Designing an antibody Fv against a Streptomyces SUKH-3 immunity protein

The target is the SUKH-3 immunity protein of a Streptomyces toxin-antitoxin system.

Target sequence: MNYIESEHLAQWISSGRASVAPQEACVKFHDYLIGFPWLPTRLDWRNVDHEVVDVSGMSEPDFVARAMRYRVGAHSHLLALFSPEQPGIICAVSEGFSNLDYIFWRASGVRYFCGVDLSSSGLPLYCYEDFGEFDGLAKVMFRM

Starting Fv, with heavy (H:) and light (L:) chains each numbered sequentially: VH: EVKLVESEGGLVQPGSSMKFSCTASGFTVDDYRMAWVRQVPGKGLEWVANIFNEDDFKDYLDSLKSRFIISRDNAKNILYLQMSSLKSEDTATYYCARRELTGLLSYWGQGTTLTVSS VL: DIVMTQSQKFMSTSVGDRVSVTCKASQNIDKYLAWYQQKPGQSPKALIYSASSRYSGVPDRFTGSGSGTDFTLTINNVQSEDLAYFCQQNYDSYGTFGGGTKLEIK

Folding the sequences together gives this model.
């Protein structure tokens, strides 16, 4: 039931390449997202200024370089949201984009991500407005 | 031009080991997910193993996990499949393939045939 | 394990026909499905990804459709070189294949 307990993500977390995000942050990110109009199962991107990146045929470095040009790419880390009912993960932003398919591969719910930075005190600062969505197929949407 | 070329196949006895190599040109194997797929005579295609961009992330068909090892040499641009404790059911044509982020196997080698027979 | 079933192993057809090859998944795989073509003595070639998207260079006579558990590859204007078609789920890392459907061209 808990997606983070998958063998692949558990190894990633135990190696220090990702950490478990507080569920409160995931709930707040989800609450931010539902403030936009939605289609039955996803955010209606027609109401959000965005670009779509089609990953078919792209090398991983080319995708990462493209992804780093969007607002989310200006942050040090990203939050990956699987559902408001499960913990998310936090990882370095480039690490996240290098492994986006791996992170969201078996997600049954939503596949959203947003920027995260450290505060002057070292605490995570979640930038929910700098977000994107992996459609789970071939397209990644990035808020402009 | 993207090209994948598997090493020569062979006839071996049960219990033997064998290593296939797949030489890539036109792209860097480190930049893509790579896979091995086999085709058993009279049956269909069977996924064998994936290697992700990072060498620590490898997936195998569960029944093969203890006997097969996928690896790569990034300096030589070669993907490998090390096979041990071979059985007659491992008889197949083996393909290396480049795996897209979508999961699609977009480029395939020409295939190399392993026969495991007493 | 996700089982992919192509219930028709063989289909008789003629050059110029329209045929539909079906593939059924044992569970909901959304649109995580690929189609491949294989000619005799050759390796498979990519046709369709994400259930309905044509791979680069694939002619528009190949059309993929479906989602969830039921998927169809429609081949218009069948040609003499059209032989075998395989589906593959891309839902998990194992990438299970269907058993294949061979066209028998008259």
């Amino acid at each position: 039931m808990n997606y983070i307990e998958s063998e692949h993500l558990a190894q990633w977390i135990s190696s220090g390449r990702a950490s478990v995000a507080p569920q409160e942050a995931c709930v707040k990110f989800h609450d931010y997202l539902i403030g936009f109009p939605w289609l039955p199962t996803r955010l209606d991107w027609r109401n959000v200024d965005h670009e779509v990146v089609d990953v078919s045929g792209m090398s991983e470095p080319d995708f990462v370089a493209r992804a780093m040009r969007y607002r989310v790419g200006a942050h040090s880390h990203l939050l990956a949201l699987f559902s408001p009912e499960q913990p998310g993960i936090i990882c370095a932003v480039s690490e996240g984009f290098s492994n986006l398919d791996y992170i969201f591969w078996r997600a049954s719910g939503v596949r959203y991500f947003c920027g995260v930075d450290l505060s002057s005190s070292g605490l995570p600062l979640y930038c929910y407005e700098d977000f994107g969505e992996f459609d789970g197929l071939a397209k990644v949407m990035f808020r402009m | 031009e993207v090209k994948l070329v598997e090493s020569e196949g062979g006839l071996v006895q049960p219990g033997s080991s064998m290593k296939f190599s797949c030489t890539a040109s036109g792209f860097t194997v480190d930049d893509y997910r790579m896979a091995w797929v086999r085709q058993v005579p009279g049956k269909g295609l069977e996924w064998v193993a994936n290697i992700f961009n990072e060498d620590d992330f490898k997936d195998y068909l569960d029944s093969l996990k203890s006997r097969f090892i996928i690896s790569r040499d990034n300096a030589k641009n070669i993907l490998y499949l090390q096979m041990s404790s071979l059985k007659s059911e491992d008889t197949a044509t083996y393909y290396c393939a480049r795996r897209e982020l979508t999961g699609l196997l977009s480029y395939w080698g020409q295939g190399t045939t392993l026969t495991v027979s007493s | 394990d996700i089982v992919m079933t192509q219930s028709q192993k063989f289909m008789s057809t003629s050059v110029g026909d329209r045929v539909s090859v079906t593939c059924k998944a044992s569970q909901n795989i959304d649109k995580y499905l690929a189609w491949y073509q294989q000619k005799p003595g050759q390796s498979p070639k990519a046709l369709i990804y994400s259930a309905s998207s044509r791979y680069s260079g694939v002619p528009d006579r190949f059309t993929g459709s479906g989602s969830g558990t039921d998927f169809t590859l429609t081949i218009n204007n069948v040609q003499s070189e059209d032989l075998a078609y395989f589906c593959q789920q891309n839902y998990d890392s194992y990438g299970t294949f269907g058993g294949g459907t061979k066209l028998e061209i008259k």

Every structure and outcome here comes from computation, and none has been measured.

Design 1. Problem: L:Y91F removes a hydroxyl in CDR-L3. The starting Fv, our first incumbent, has no reliable placement on the target, so the tyrosine's contacts are unknown. Is the variant predicted to retain less affinity than the incumbent? Solution: No, it is predicted to hold more, and it becomes the incumbent. L:Phe91 only grazes target Trp105 and Arg106. Removing the hydroxyl may help the loop settle, but such faint contacts do not explain the gain.

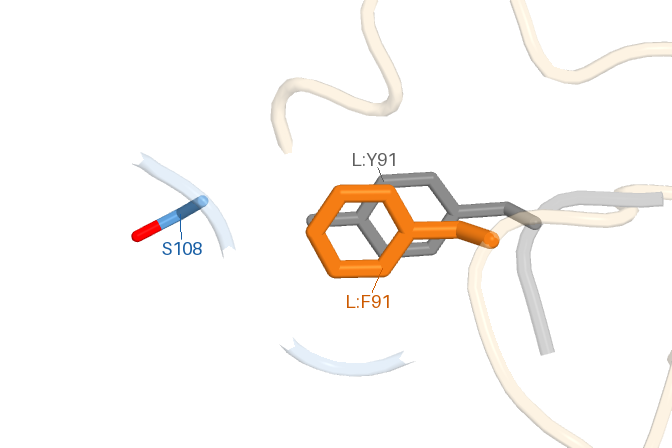
L:Y91F is shown with target Ser108, with the old side chain in gray, the new one in orange and the target in blue. Here and below, any dashes link polar atoms that lie close in one sampled model; the description keeps to bonds found in a majority of the models.

Design 2. Problem: H:Y32W enlarges a CDR-H1 ring that rests on target Ser59, while H:F52L replaces a CDR-H2 ring lying against target Tyr102 and Trp105. Which is predicted to bind more tightly, this variant or the incumbent? Solution: The variant, by a wide margin, and both mutations are carried forward. H:Trp32 covers target Met58 as well as Ser59. H:Leu52 meets target His8 and Tyr102, and H:Phe57 loses its contact with that tyrosine. The broader indole probably adds packing surface, and leucine may let CDR-H2 sit differently, but this design cannot separate their contributions.

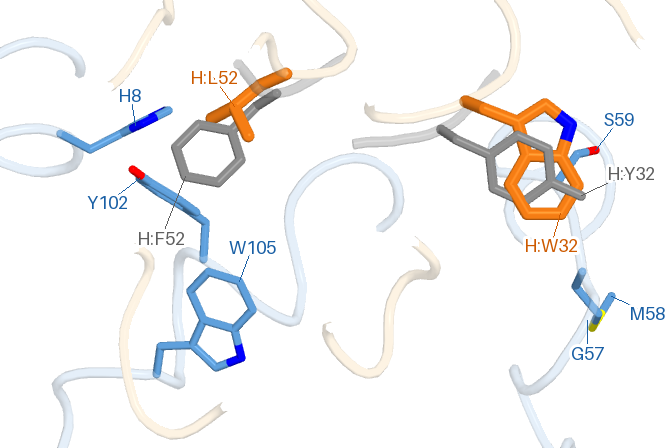
H:Y32W and H:F52L are shown with target His8, Gly57, Met58, Ser59, Tyr102 and Trp105.

Design 3. Problem: H:Glu100 in CDR-H3 hydrogen-bonds to the backbone of target Gly57. In what direction, if any, would H:E100K move predicted binding? Solution: Sharply downward, so the incumbent stays. The Fv no longer has a dependable placement. A carboxylate can accept a hydrogen bond from a backbone amide and lysine's amine cannot, so the charge reversal plausibly removes an anchor.

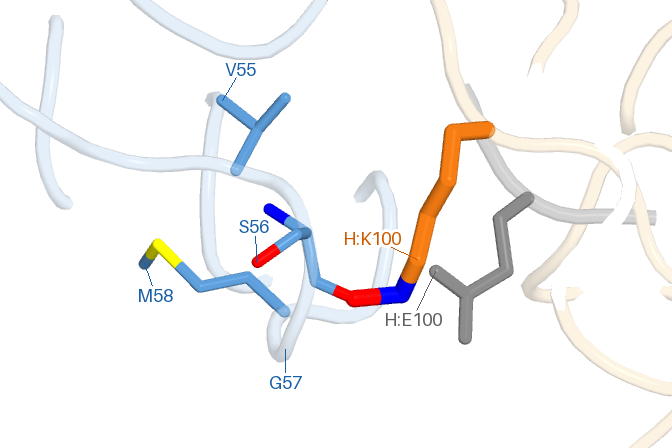
H:E100K is shown with target Val55, Ser56, Gly57 and Met58.

Design 4. Problem: H:Asp56 in CDR-H2 has no lasting target contact, and L:Ser93 in CDR-L3 lies against target Trp105. Imagine the incumbent changed only by H:D56E and L:S93P. How would its affinity compare? Solution: Predicted affinity is roughly unchanged, and neither mutation is kept. The longer H:Glu56 forms a salt bridge with target Arg17, L:Pro93 stays against target Trp105, and L:Tyr49 gains a hydrogen bond to target Asp54. The new polar contacts may only repay the cost of displacing water.

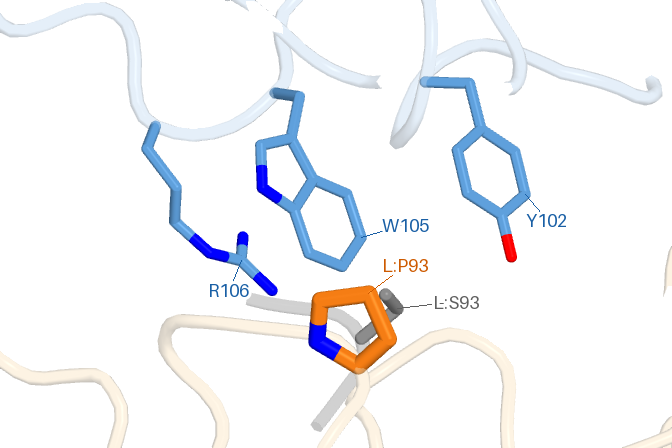
L:S93P is shown with target Tyr102, Trp105 and Arg106.

Design 5. Problem: H:W32T puts a small, branched residue in place of the CDR-H1 indole covering target Met58 and Ser59. Does the variant gain or lose predicted affinity relative to the incumbent? Solution: It loses a great deal and is set aside. No clear binding arrangement emerges. Threonine is probably too short to cover this target loop as an aromatic ring does.

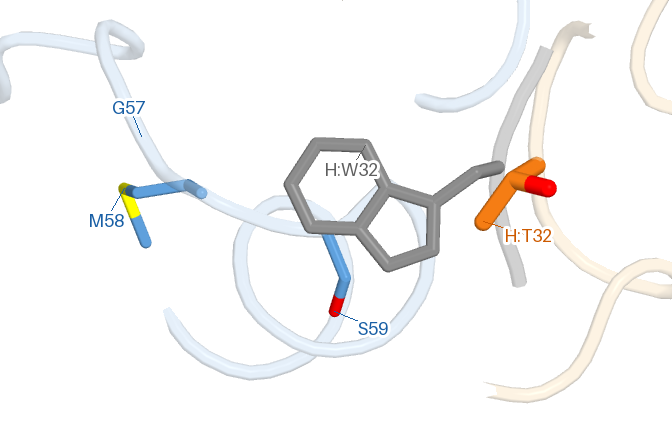
H:W32T, laid onto the earlier design's pose, is shown with target Gly57, Met58 and Ser59.

Design 6. Problem: H:Leu101 in CDR-H3 nestles against target Val55 and Phe63. What happens to affinity when H:L101Y is introduced? Solution: Predicted affinity falls, and leucine stays. H:Tyr101 keeps those contacts, reaches target Glu60 and Asp101, and hydrogen-bonds to the backbone of target Phe97 and Ser98. The added contacts bring no net benefit, perhaps because a bulky, polar-tipped ring fits this hydrophobic spot less comfortably than leucine.

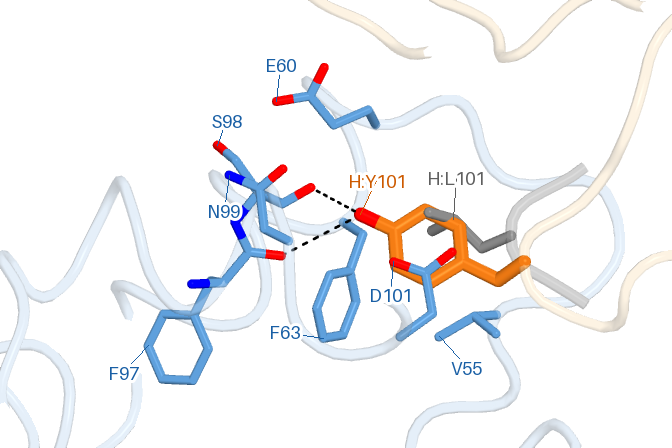
H:L101Y is shown with target Val55, Glu60, Phe63, Phe97, Ser98 and Asp101.

Design 7. Problem: H:R99S removes a long, charged CDR-H3 side chain that just brushes target Trp105. Is the variant expected to retain less affinity than the incumbent? Solution: Yes, it is expected to retain less, so arginine stays. H:Ser99 makes no persistent contact with the target. So little contact is lost that arginine may matter indirectly, by shaping CDR-H3 or complementing the target's acidic residues.

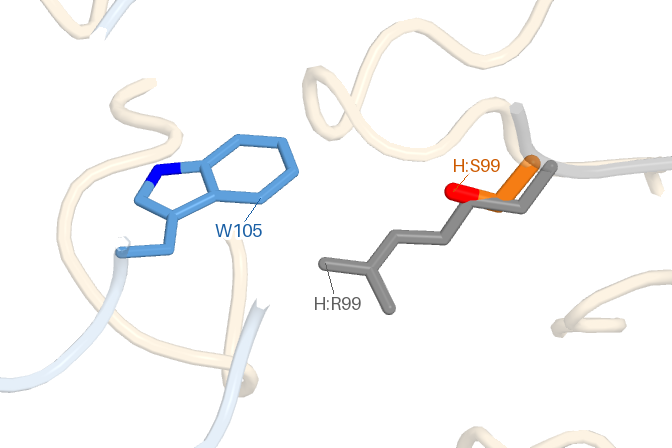
H:R99S is shown with target Trp105.

Design 8. Problem: H:E100Y replaces the glutamate bonded to the backbone of target Gly57. L:Y49F takes the hydroxyl from a framework tyrosine that hydrogen-bonds to target Ser56 and leans on both that serine and target Ala138. Between this variant and the incumbent, which is modelled as the tighter binder? Solution: The incumbent, by far, and it remains. The variant cannot be placed with confidence. Both mutations remove groups that hydrogen-bond to the same target loop, which is a likely cause, though either could be responsible.

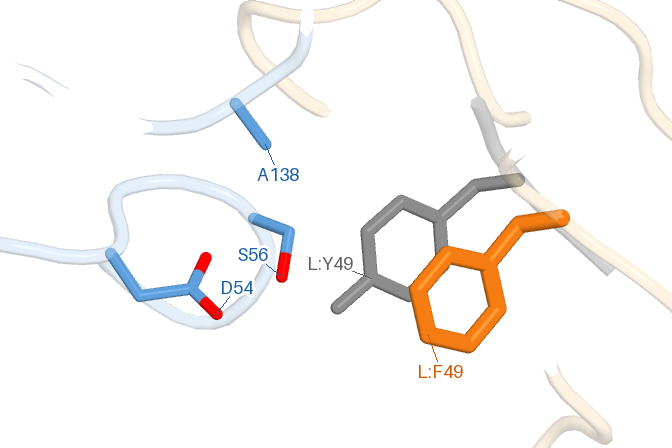
L:Y49F is shown with target Asp54, Ser56 and Ala138.

Design 9. Problem: H:E100V and L:Y49M put nonpolar, nonaromatic side chains at those same positions, where the glutamate meets target Gly57 and the tyrosine meets target Ser56 and Ala138. Which way, if at all, does predicted binding move? Solution: Steeply downward, and both mutations are dropped. Again the complex has no settled geometry. Every tested replacement of H:Glu100 accompanies a large loss, which suggests that its carboxylate matters. The separate importance of L:Tyr49 remains unknown.

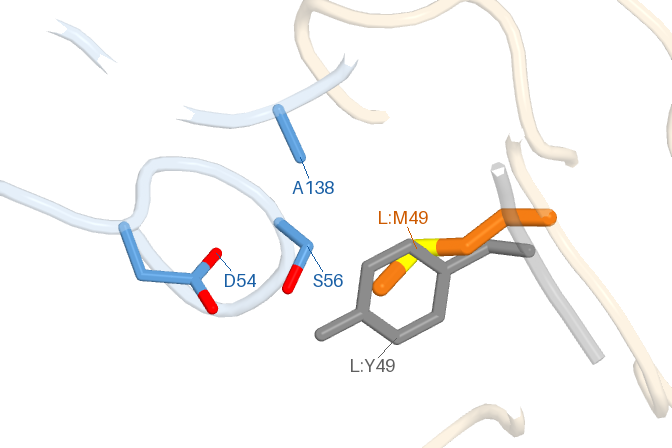
L:Y49M is shown with target Asp54, Ser56 and Ala138.

Design 10. Problem: L:Asp92 in CDR-L3 makes only glancing contact with target Trp105. Picture a binder that differs from the incumbent only by L:D92Y. How would its affinity compare? Solution: Its computed affinity is lower, so aspartate stays. L:Tyr92 scarcely reaches target Arg106. The ring seems to find little to rest on, and the mutation may give up a useful attraction between aspartate and that arginine.

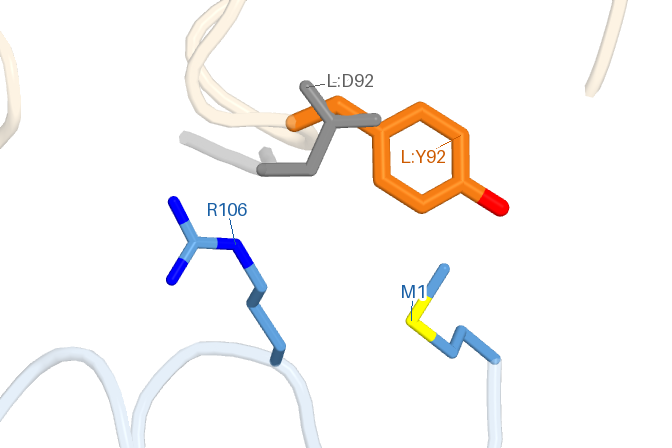
L:D92Y is shown with target Met1 and Arg106.

Design 11. Problem: H:T102V exchanges a hydroxyl for a methyl on a CDR-H3 residue touching target Ala138. Explain whether the variant gains or loses affinity against the incumbent. Solution: It loses predicted affinity and is not kept. H:Val102 still touches target Ala138, and H:Asn53 gains a hydrogen bond to target Asn99, so the contacts leave the loss unexplained. Since the side chains are similar in shape, threonine's polarity may be what helps.

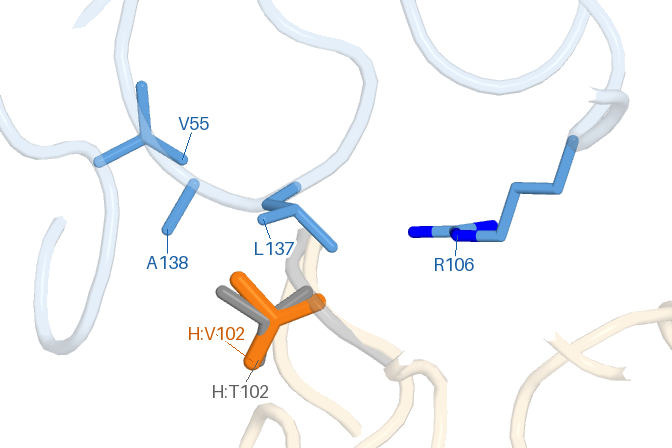
H:T102V is shown with target Val55, Arg106, Leu137 and Ala138.

Design 12. Problem: H:Trp32 in CDR-H1 lies across target Met58 and Ser59. What happens to affinity when H:W32R puts a long, positively charged side chain there? Solution: Predicted affinity falls steeply, and tryptophan stays. The variant finds no convincing position on the target. Taken with the threonine and tyrosine results, this suggests that the site favors a broad aromatic face and that length alone is no substitute.

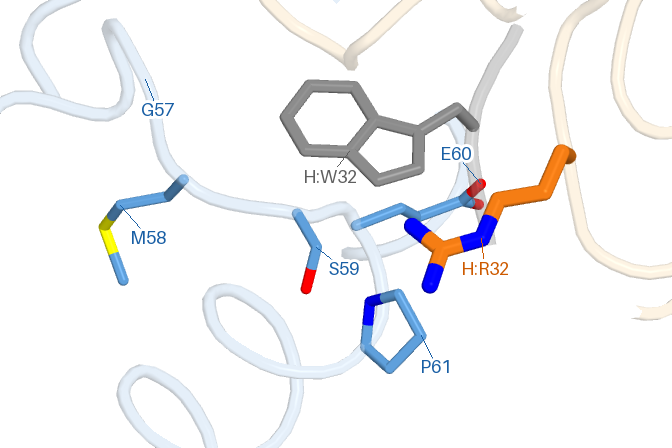
H:W32R is shown with target Gly57, Met58, Ser59, Glu60 and Pro61.

Design 13. Problem: H:F57T removes a CDR-H2 ring that sits against His8 and Trp12 in a target helix. Does the variant retain less predicted affinity than the incumbent? Solution: No, it retains about the same, and the incumbent stays. H:Thr57 loses that packing and only skims target Arg17. The ring's contacts apparently contribute little overall, despite its aromatic partners.

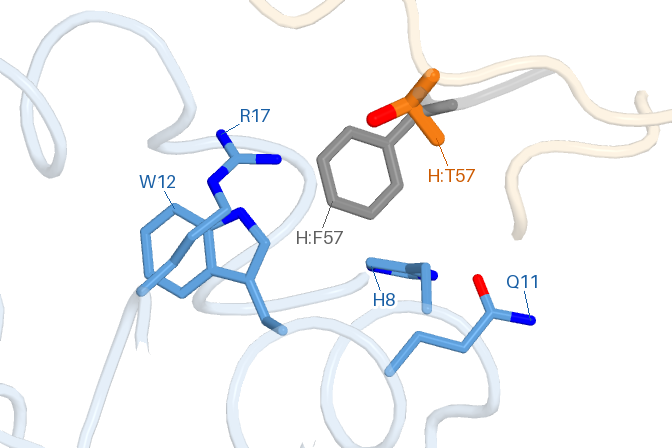
H:F57T is shown with target His8, Gln11, Trp12 and Arg17.

Design 14. Problem: H:Asp31 in CDR-H1 rests on target Pro61, and its backbone hydrogen-bonds to that of target Glu60. Compare the H:D31F variant with the incumbent: which is expected to bind more tightly? Solution: The incumbent, which therefore remains. H:Phe31 still touches target Pro61 but loses the backbone bond. Elsewhere, H:Leu101 gains contact with target Asp101, and L:Phe91 presses against target Arg106 and hydrogen-bonds to it through its own backbone. The bulky ring may shift CDR-H1 at a cost these gains cannot offset.

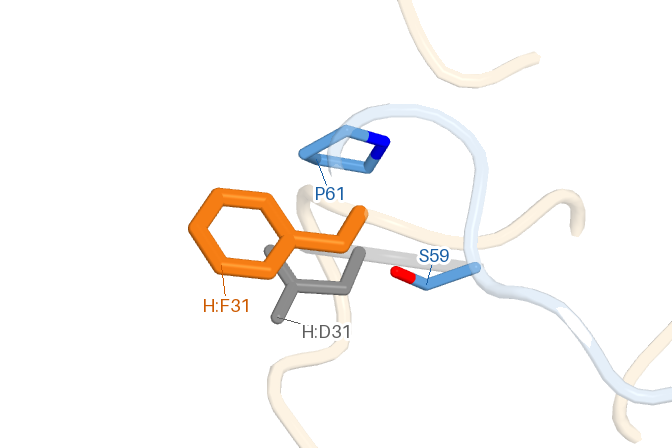
H:D31F is shown with target Ser59 and Pro61.

Design 15. Problem: H:Gly103 in CDR-H3 makes no consistent contact with the target. In what direction, if any, would H:G103R move predicted binding? Solution: Strongly upward, and this variant becomes the incumbent. H:Arg103 lies against target Trp105. Arginine probably fills space that glycine leaves empty, and its charged, flat tip could make a cation-pi interaction with the indole.

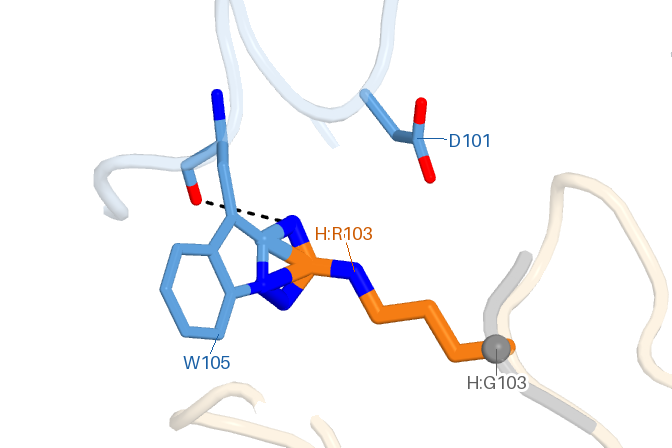
H:G103R is shown with target Asp101 and Trp105.

Design 16. Problem: In the new incumbent, L:Ser93 in CDR-L3 only brushes target Trp105. Imagine L:S93P as the sole change. How would affinity compare? Solution: Predicted affinity is comparable, so serine stays. L:Pro93 sits more fully against target Trp105, H:Asp59 gains packing with target His8, and L:Asp92 forms a salt bridge with target Arg106. As in design 4, proline seems tolerated, and the contacts do not explain the lack of improvement.

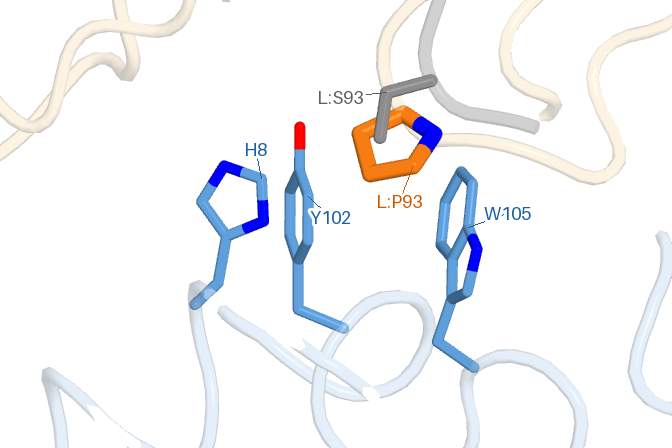
L:S93P is shown with target His8, Tyr102 and Trp105.

The best design overall is design 15, which carries L:Y91F, H:Y32W, H:F52L and H:G103R. It is predicted to bind far better than the starting Fv, and its interface is modelled with confidence.

Final sequence: VH: EVKLVESEGGLVQPGSSMKFSCTASGFTVDDWRMAWVRQVPGKGLEWVANILNEDDFKDYLDSLKSRFIISRDNAKNILYLQMSSLKSEDTATYYCARRELTRLLSYWGQGTTLTVSS VL: DIVMTQSQKFMSTSVGDRVSVTCKASQNIDKYLAWYQQKPGQSPKALIYSASSRYSGVPDRFTGSGSGTDFTLTINNVQSEDLAYFCQQNFDSYGTFGGGTKLEIK

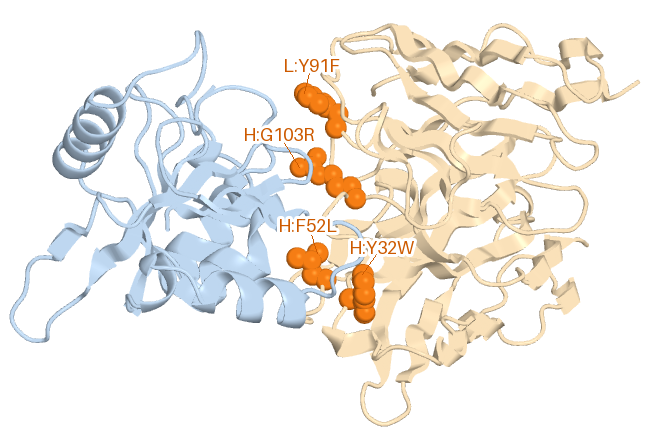
The whole final complex is shown with the target in pale blue, the binder in pale orange and the side chains that differ from the start as orange spheres.

The predictions favor a binder that holds the target loop from Val55 to Ser59 through both packing and hydrogen bonds. That means tryptophan at H:32 over target Gly57 to Ser59, glutamate at H:100 for the backbone of target Gly57, and leucine at H:101 against target Val55 and Phe63. They also strongly favor arginine at H:103 against target Trp105. Phenylalanine is preferred to tyrosine at L:91, while leucine at H:52, against target Tyr102, is supported only in combination with H:Trp32.

Around this core, the predictions favor keeping the polar residues H:Asp31, H:Arg99, H:Thr102 and L:Asp92. The final model also has salt bridges from H:Arg33 to target Glu60 and Asp101, and from H:Glu54 and H:Asp56 to target Arg17. L:Tyr32 hydrogen-bonds to the backbone of target Gly136, and L:Tyr49 to target Ser56. No design tests these bridges and bonds in isolation.

The predictions argue against small or charged residues at H:32, against removing the carboxylate at H:100, and against aromatic replacements at H:31, H:101 and L:92. They tolerate threonine at H:57 and proline at L:93, with no clear benefit from either. Extra contacts alone are a poor guide, since several designs gain them while predicted affinity stays level or falls.